# Minibinder substitutions against a Rhodospirillales LPS-assembly lipoprotein

Target, an LPS-assembly lipoprotein from Rhodospirillales (possibly one domain of it): MWSRRHVVAGIAGALAAGTLSGCGFRPLYGRSGGRDLGDTLAQVEIAPVRNNTLDGRDTARVGQQLHNALLEGLSPRGASSQQIYRLIATLNESISSLAVQKSADATRADLTLNSSFTLWDLRTGDQLYSGNSRAVSSFNILNSEFATLMAEKGARDGAVRQLADDIRLKVAIFLKSNPDKR

Starting minibinder: MYEEDGIRYLDFEVELNGKTYRARVMADPELEEEGNINVIYSSEEELSDEEIMKIFKKGYEAYKAAQ

Here is the predicted structure of the unmutated complex.
């Protein structure tokens, strides 16, 4: 089981966003602007992710997972010594069953992560950008309780990675499109 | 389709109500026989159960076709 490490899923998600999606899309990190943008993203300080408690579940762990995924995606070579932006995010997790009927393909559950985030300029105190991201991972409800727990864990790991990639992309697009704010 | 550390990934797109959603299949081959694949997508809006099932079904079919 540990041969499917969280790091592998994270690396795959980042690569898919930047490299594997290159067919039909322009890469954000082109040679003329890629290094400069990457240096700028490393100047984003990531606040601890705020969690909402849902159904009495331990949601603090998923907030830490998102924080770590954001760090890996925005600062893969480490944070800059000069932090000039702050990213503040909140996270909400919910799980809902798609199994409404006995008649068909209704033995599934969705794990949904919602995040609202704001990007701030620490030099001016201004809010630069705000957005939200939603990642959904669908998984089967299995006969084995253990297999279902493992499927749920995998769904959470995948959704966290997707959410972090989406937030990173939106922040990167904003900073690329607003060079006067860099 | 690509594979990392035993996990298979397939990126795909689906169009619903005039919007295009980028999605990803994430599958462990050792759990595939139990029908355990993950279909992951991002959206700013909440999708209905029927819309979610369309995304999952397309991902499942694309994954099976790519094997």
């Amino acid at each position: 089981m540990w041969s499917r490490r969280h790091v592998v899923a994270g690396i795959a998600g980042a690569l898919a966003a930047g490299t594997l999606s290159g067919c039909g899309f322009r890469p954000l990190y082109g040679r003329s602007g890629g290094r400069d943008l990457g240096d700028t993203l490393a100047q984003v300080e990531i606040a601890p992710v705020r969690n909402n408690t849902l159904d009495g579940r331990d949601t603090a762990r998923v907030g830490q997972q998102l924080h770590n995924a954001l760090l890996e995606g925005l600062s893969p070579r480490g944070a800059s010594s000069q932090q000039i932006y702050r990213l503040i995010a909140t996270l909400n997790e919910s799980i809902s069953s798609l199994a409404v009927q006995k008649s068909a393909d209704a033995t599934r559950a969705d794990l949904t992560l919602n995040s609202s985030f704001t990007l701030w300029d620490l030099r001016t105190g201004d809010q630069l950008y705000s957005g939200n991201s939603r990642a959904v991972s669908s998984f089967n409800i299995l006969n084995s309780e253990f297999a279902t727990l493992m499927a749920e864990k995998g769904a959470r790991d995948g959704a966290v990675r997707q959410l972090a990639d989406d937030i990173r992309l939106k922040v990167a697009i904003f900073l690329k499109s607003n060079p006067d704010k860099r | 389709m690509y594979e990392e550390d035993g996990i298979r990934y397939l990126d795909f797109e689906v169009e619903l109500n005039g919007k295009t959603y980028r999605a990803r299949v994430m599958a462990d081959p050792e759990l595939e026989e139990e029908g355990n694949i993950n279909v992951i997508y991002s959206s700013e809006e909440e999708l209905s159960d029927e819309e979610i099932m369309k995304i999952f079904k397309k991902g499942y079919e694309a994954y099976k076709a790519a094997q």

The target site included strand residues R108, D110 and R134 through N140, a helical surface from F146 to K170, and loop residues L98 and L142. All structures and binding outcomes here were computed, not measured. The starting design could not be placed reliably on the target.

## Trial 1: D5K and G35S

With loop substitutions D5K and G35S, the binder roughly matched the starting design in silico. It still lacked a dependable pose, leaving no contacts to interpret, and neither change was kept.

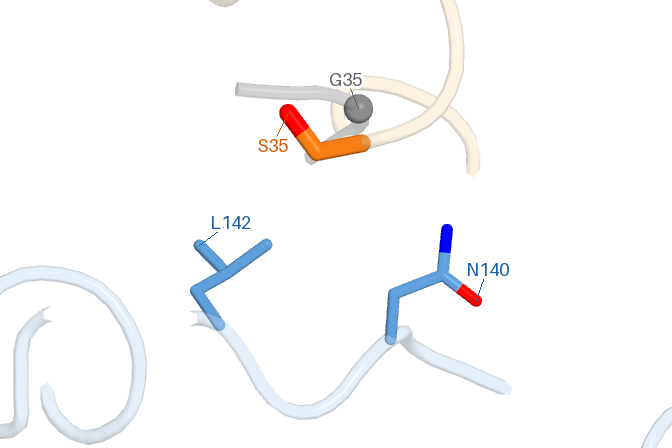
G35S near target N140 and L142, with the old side chain gray, the new one orange and target residues blue. Only one of the repeated predictions is pictured each time, with dashes for its possible hydrogen bonds; some don't hold up in repeat predictions, and the text doesn't count them.

## Trial 2: N36Q and E44D

Loop substitutions N36Q and E44D outperformed the starting design in silico. A credible pose emerged, with Q36 lying against target F139, N140, L142 and A151 and hydrogen bonding to the N140 backbone. D44 made no consistent contact. Glutamine's extra reach may have helped, though its effect was not isolated. The pair became the best design so far.

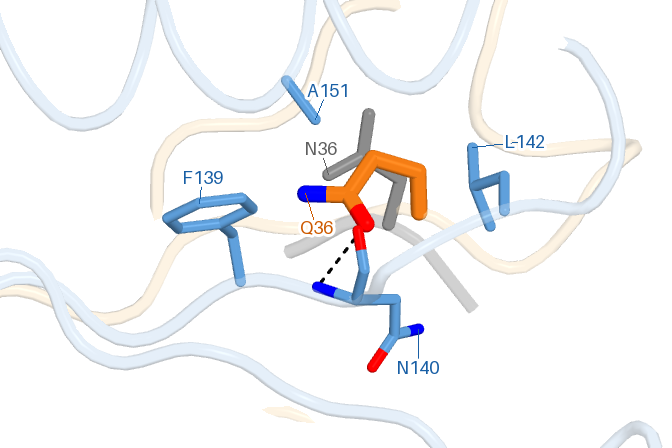
N36Q with target F139, N140, L142 and A151.

## Trial 3: L31F and Q36M

Combining L31F and Q36M underperformed the best design so far in silico, and the pose became uncertain. Binder loop residue L31 had rested on target A147 and M150. Phenylalanine added bulk there, while methionine removed the amide at position 36. Either could have been responsible, and both were dropped.

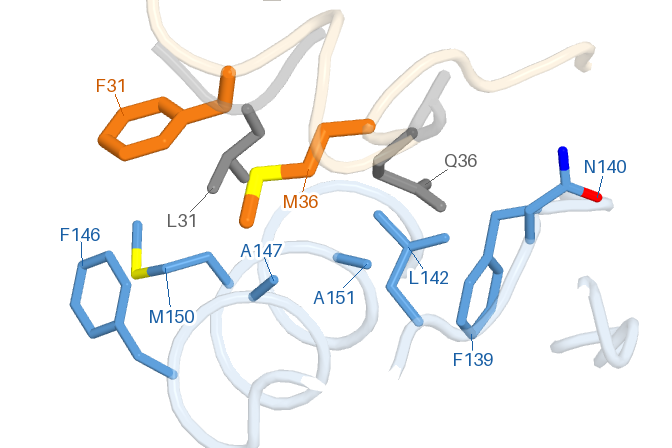
Q36M and L31F with target F139, N140, A147 and M150.

## Trial 4: Q36W and D49V

The variant carrying Q36W and D49V underperformed in silico and was discarded. No reliable pose remained. Tryptophan may have fitted poorly where glutamine had reached the target N140 backbone, but valine also altered a binder helix position that had touched target L98.

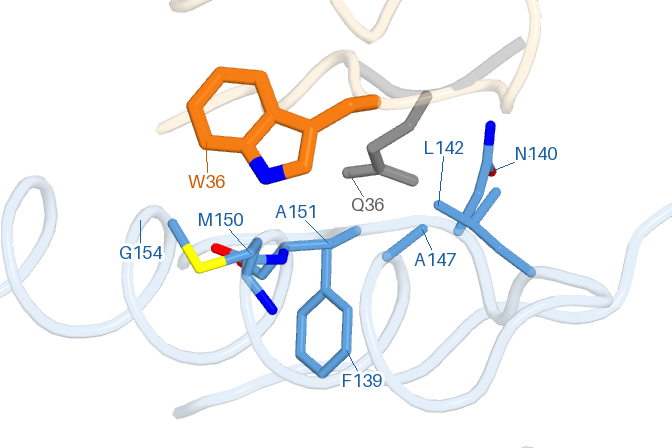
Q36W with target F139, N140, L142 and A151.

## Trial 5: L31Q and S42D

L31Q with S42D underperformed by a wide margin in silico. The model could no longer place the binder, and the pair was dropped. Glutamine brought polarity to the nonpolar contact with target A147 and M150. Aspartate replaced a strand serine that had hydrogen bonded to target Q162, and may have been repelled by target D166.

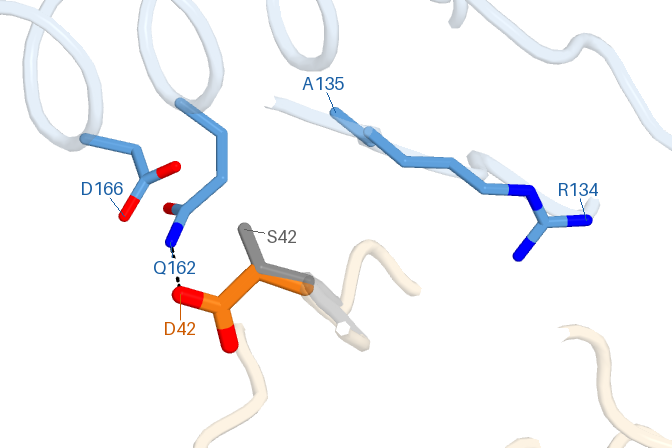
S42D with target R134, Q162 and D166.

## Trial 6: E34K and E45R

Two loop charge reversals, E34K and E45R, underperformed in silico and were set aside. E34 had grazed target L142, S144 and A147, and E45 had made a backbone hydrogen bond to target R134. Placing arginine near arginine might explain why the pose became unreliable.

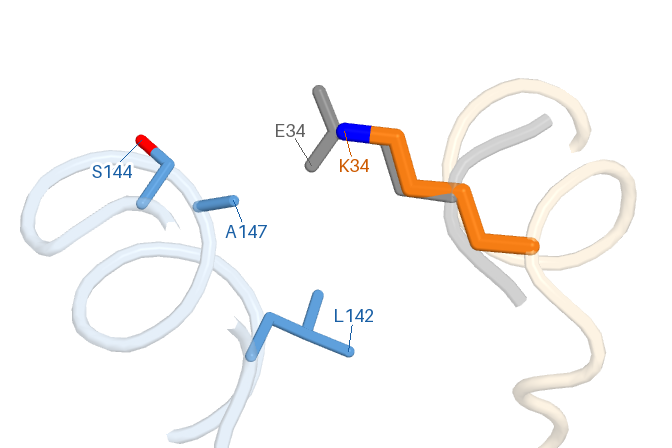
E34K with target L142, S144 and A147.

## Trial 7: Y9E and S42W

In silico, Y9E plus S42W underperformed the best design so far. Binder strand residue Y9 had only brushed target R161, while S42 had hydrogen bonded to target Q162. Tryptophan may have crowded serine's place, but without a trustworthy pose the cause stayed open. Neither substitution was kept.

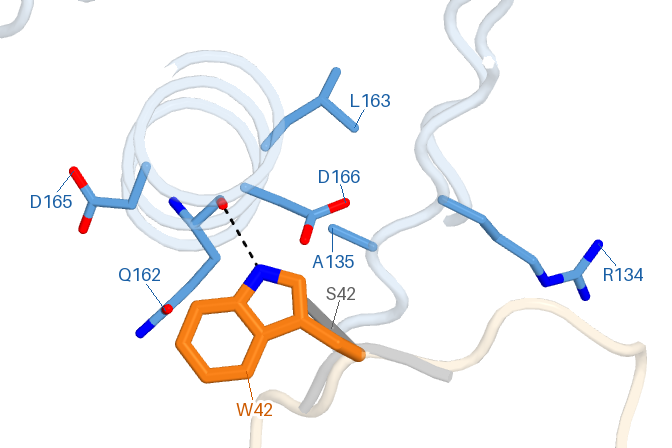
S42W with target R134, Q162 and D166.

## Trial 8: L31F and I40Q

Together, L31F and I40Q greatly outperformed the best design so far in silico, and replaced it. F31 retained target A147 and M150 and also reached F146. On the binder's fourth strand, I40 had packed against target S137, G158 and Q162. Q40 stayed against the first two and added a hydrogen bond to S137.

Binder I37 gained a backbone hydrogen bond to target N140, and binder N38 and F56 met target F139, although Q36 stopped packing against N140. An aromatic ring plausibly suited the hydrophobic patch, and an amide the serine. Given trial 3, either Q36M had masked a useful L31F, or I40Q drove this gain.

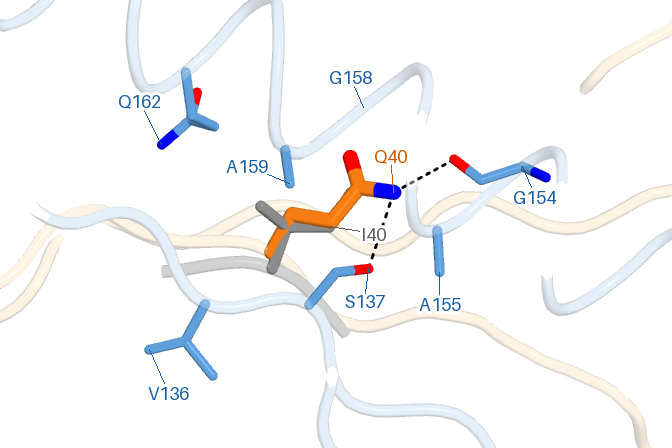
I40Q with target S137, G154, G158 and Q162.

## Trial 9: R24N and N38L

The strand substitutions R24N and N38L underperformed the new best design in silico and were dropped. N24 hydrogen bonded to target Q162, which arginine had only skimmed. L38 still lay against target F139 and A155 but lacked asparagine's hydrogen bond to the A151 backbone.

Binder E4 and Y9 engaged target R161, while F31 lost target F146 and A147, and E34 lost L142. The new contacts apparently did not make up for those lost.

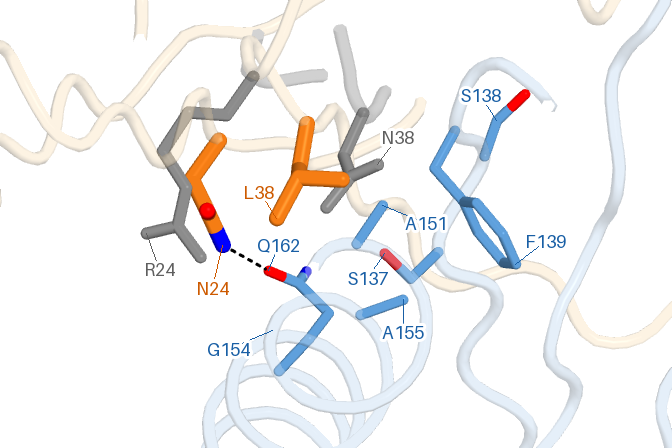
N38L and R24N with target F139, A151, A155 and Q162.

## Trial 10: Q40E and E45D

Q40E and E45D underperformed heavily in silico, and neither was retained. The pose was no longer dependable. E45 had made only a glancing contact with target R134, so suspicion fell on position 40, where glutamate removed a hydrogen bond donor and put a charge against target S137 and G158.

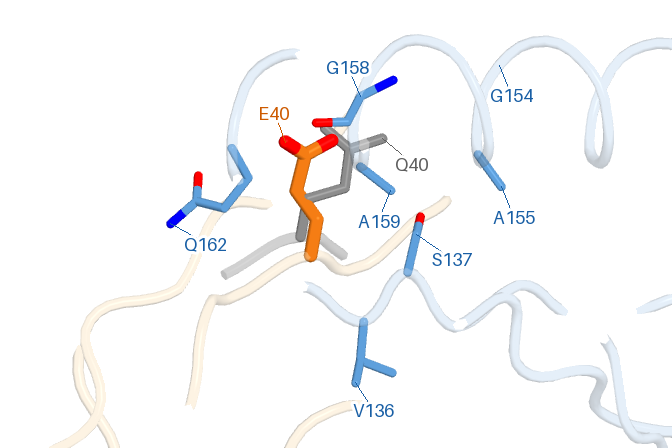
Q40E with target S137, G154 and G158.

## Trial 11: S42A and L47A

The double substitution S42A and L47A sharply underperformed in silico and was discarded. S42 had sat against target D166, and loop residue L47 had lightly touched target R134. Losing the hydroxyl, or leucine's support of the binder fold, could have left the pose unresolved. These modest contacts did not explain so large a drop.

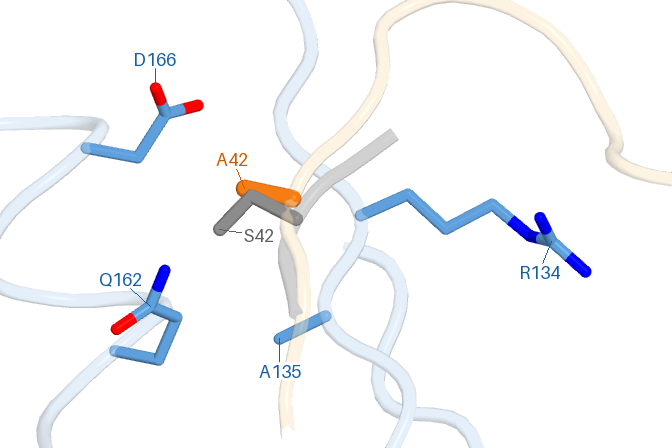
S42A with target R134, Q162 and D166.

## Trial 12: Y41F

On its own, Y41F outperformed the best design so far in silico and was carried forward. Like tyrosine, this strand phenylalanine packed against target V136 and paired with its backbone. Binder D44 gained a backbone hydrogen bond to target R134, and binder I52 came against V136. Removing the hydroxyl may have let this nonpolar cluster settle more closely.

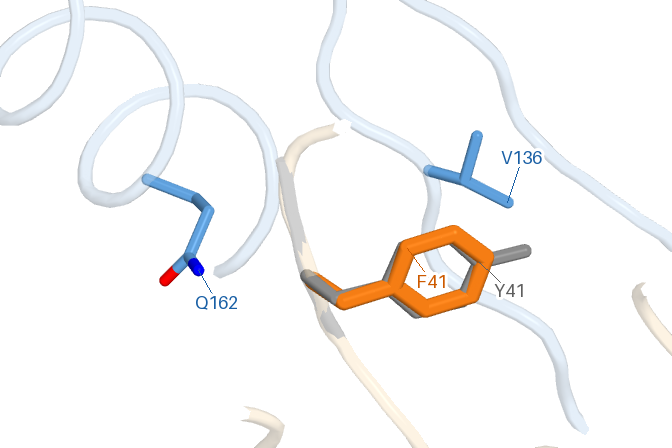
Y41F with target V136 and Q162, the old binder laid onto the new pose.

## Trial 13: F41W

F41W underperformed its phenylalanine parent in silico and was not kept. Tryptophan preserved the contacts with target V136 and reached S138. However, binder D44 and E45 lost their backbone hydrogen bonds to target R134, and I52 left V136. As with tyrosine, a side chain larger than phenylalanine seemed to hold neighboring residues off the target.

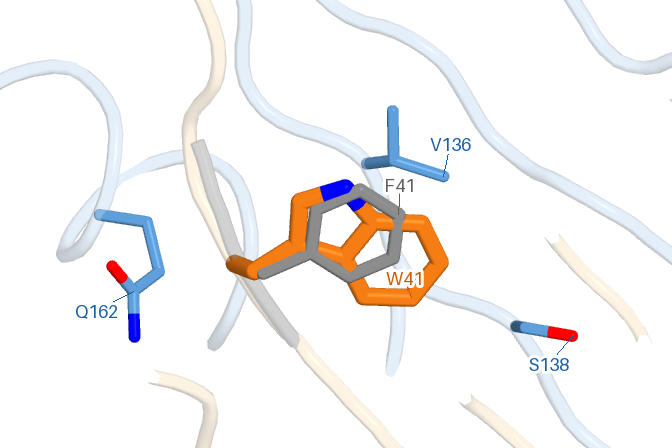
F41W with target V136 and S138, the old binder laid onto the new pose.

## Trial 14: Q36P and A65G

Introducing Q36P and A65G gave a design that underperformed in silico, so both were dropped. Proline touched target L142 and A151 but lost glutamine's hydrogen bond to the N140 backbone, a plausible cost. Position 65 had no lasting target contact either way, though glycine could have loosened the binder helix.

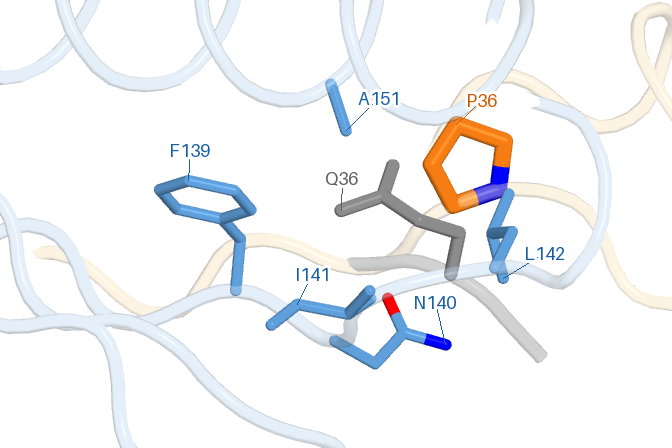
Q36P with target N140, L142 and A151.

## Trial 15: I52D

The single helix substitution I52D underperformed severely in silico and was discarded. Isoleucine had packed against target D110 and V136, whereas aspartate put a negative charge beside D110. Binder S43 gained a hydrogen bond to target R134 as D44 lost one. Repulsion and lost nonpolar packing were the likely causes.

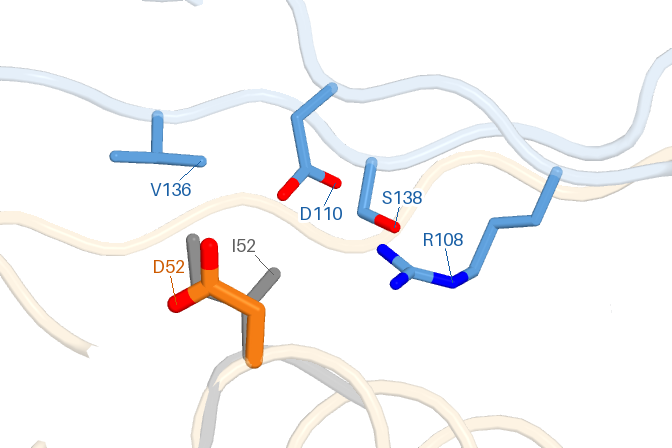
I52D with target R108, D110 and V136.

## Trial 16: A23P and E33D

A23P and E33D performed about level with the best design so far in silico and were not adopted. Neither strand position 23 nor loop position 33 consistently touched the target before or after. An added contact between binder Q40 and target Q162 brought no clear benefit.

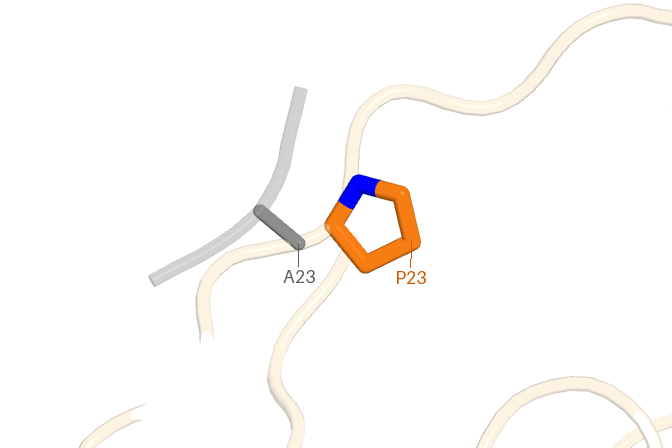
A23P, with no target residue close enough to be drawn.

## Trial 17: F31M and S43W

With F31M and S43W, the binder underperformed markedly in silico, and the pair was dropped. No credible pose survived. Methionine replaced the ring lying on target A147 and M150, while tryptophan added bulk where the binder strand had paired with the target R134 backbone. Either could have disrupted the fit.

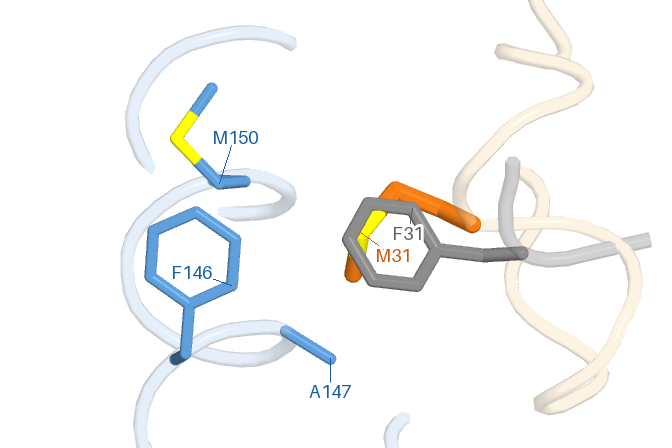
F31M with target F146, A147 and M150, the variant laid onto the earlier design's pose.

## The final design and what the target favors

The best design came from trial 12 and carried L31F, N36Q, I40Q, Y41F and E44D. It far outperformed the start in silico, with a confidently predicted interface.

Final sequence: MYEEDGIRYLDFEVELNGKTYRARVMADPEFEEEGQINVQFSSDEELSDEEIMKIFKKGYEAYKAAQ

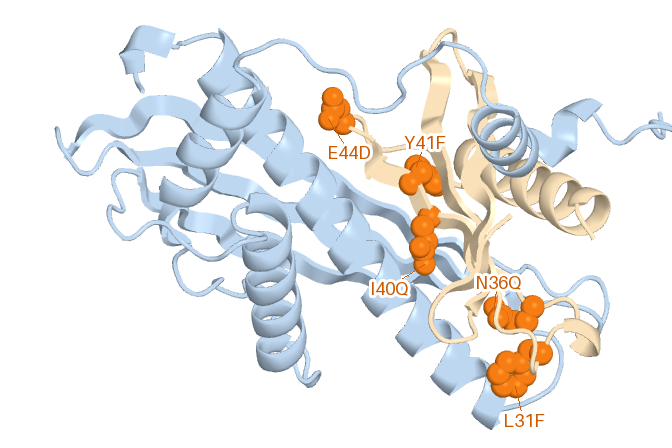
The final complex, with the target pale blue, the binder pale orange and side chains that differ from the start as orange spheres.

The predictions favored a binder strand paired along the target's, with binder I37, V39, F41 and S43 hydrogen bonding, backbone to backbone, to target N140, S138, V136 and R134. Neutral amides suited the neighboring positions: Q36 reached the target N140 backbone, and N38 and Q40 bonded to target S137. Serine remained at 42, and D44 formed a salt bridge with target K170 despite lying near D166.

Hydrophobic side chains flanked this strand, with F31 on target A147 and M150, F41 and I52 on V136, and F56 against R108 and S138 through N140. The clearest predicted preferences, from single substitutions, were for phenylalanine over tyrosine or tryptophan at 41 and against aspartate at 52. Paired substitutions argued more tentatively against removing the amides at 36 and 38, placing acids at 40 or 42, or adding bulk at 42 or 43.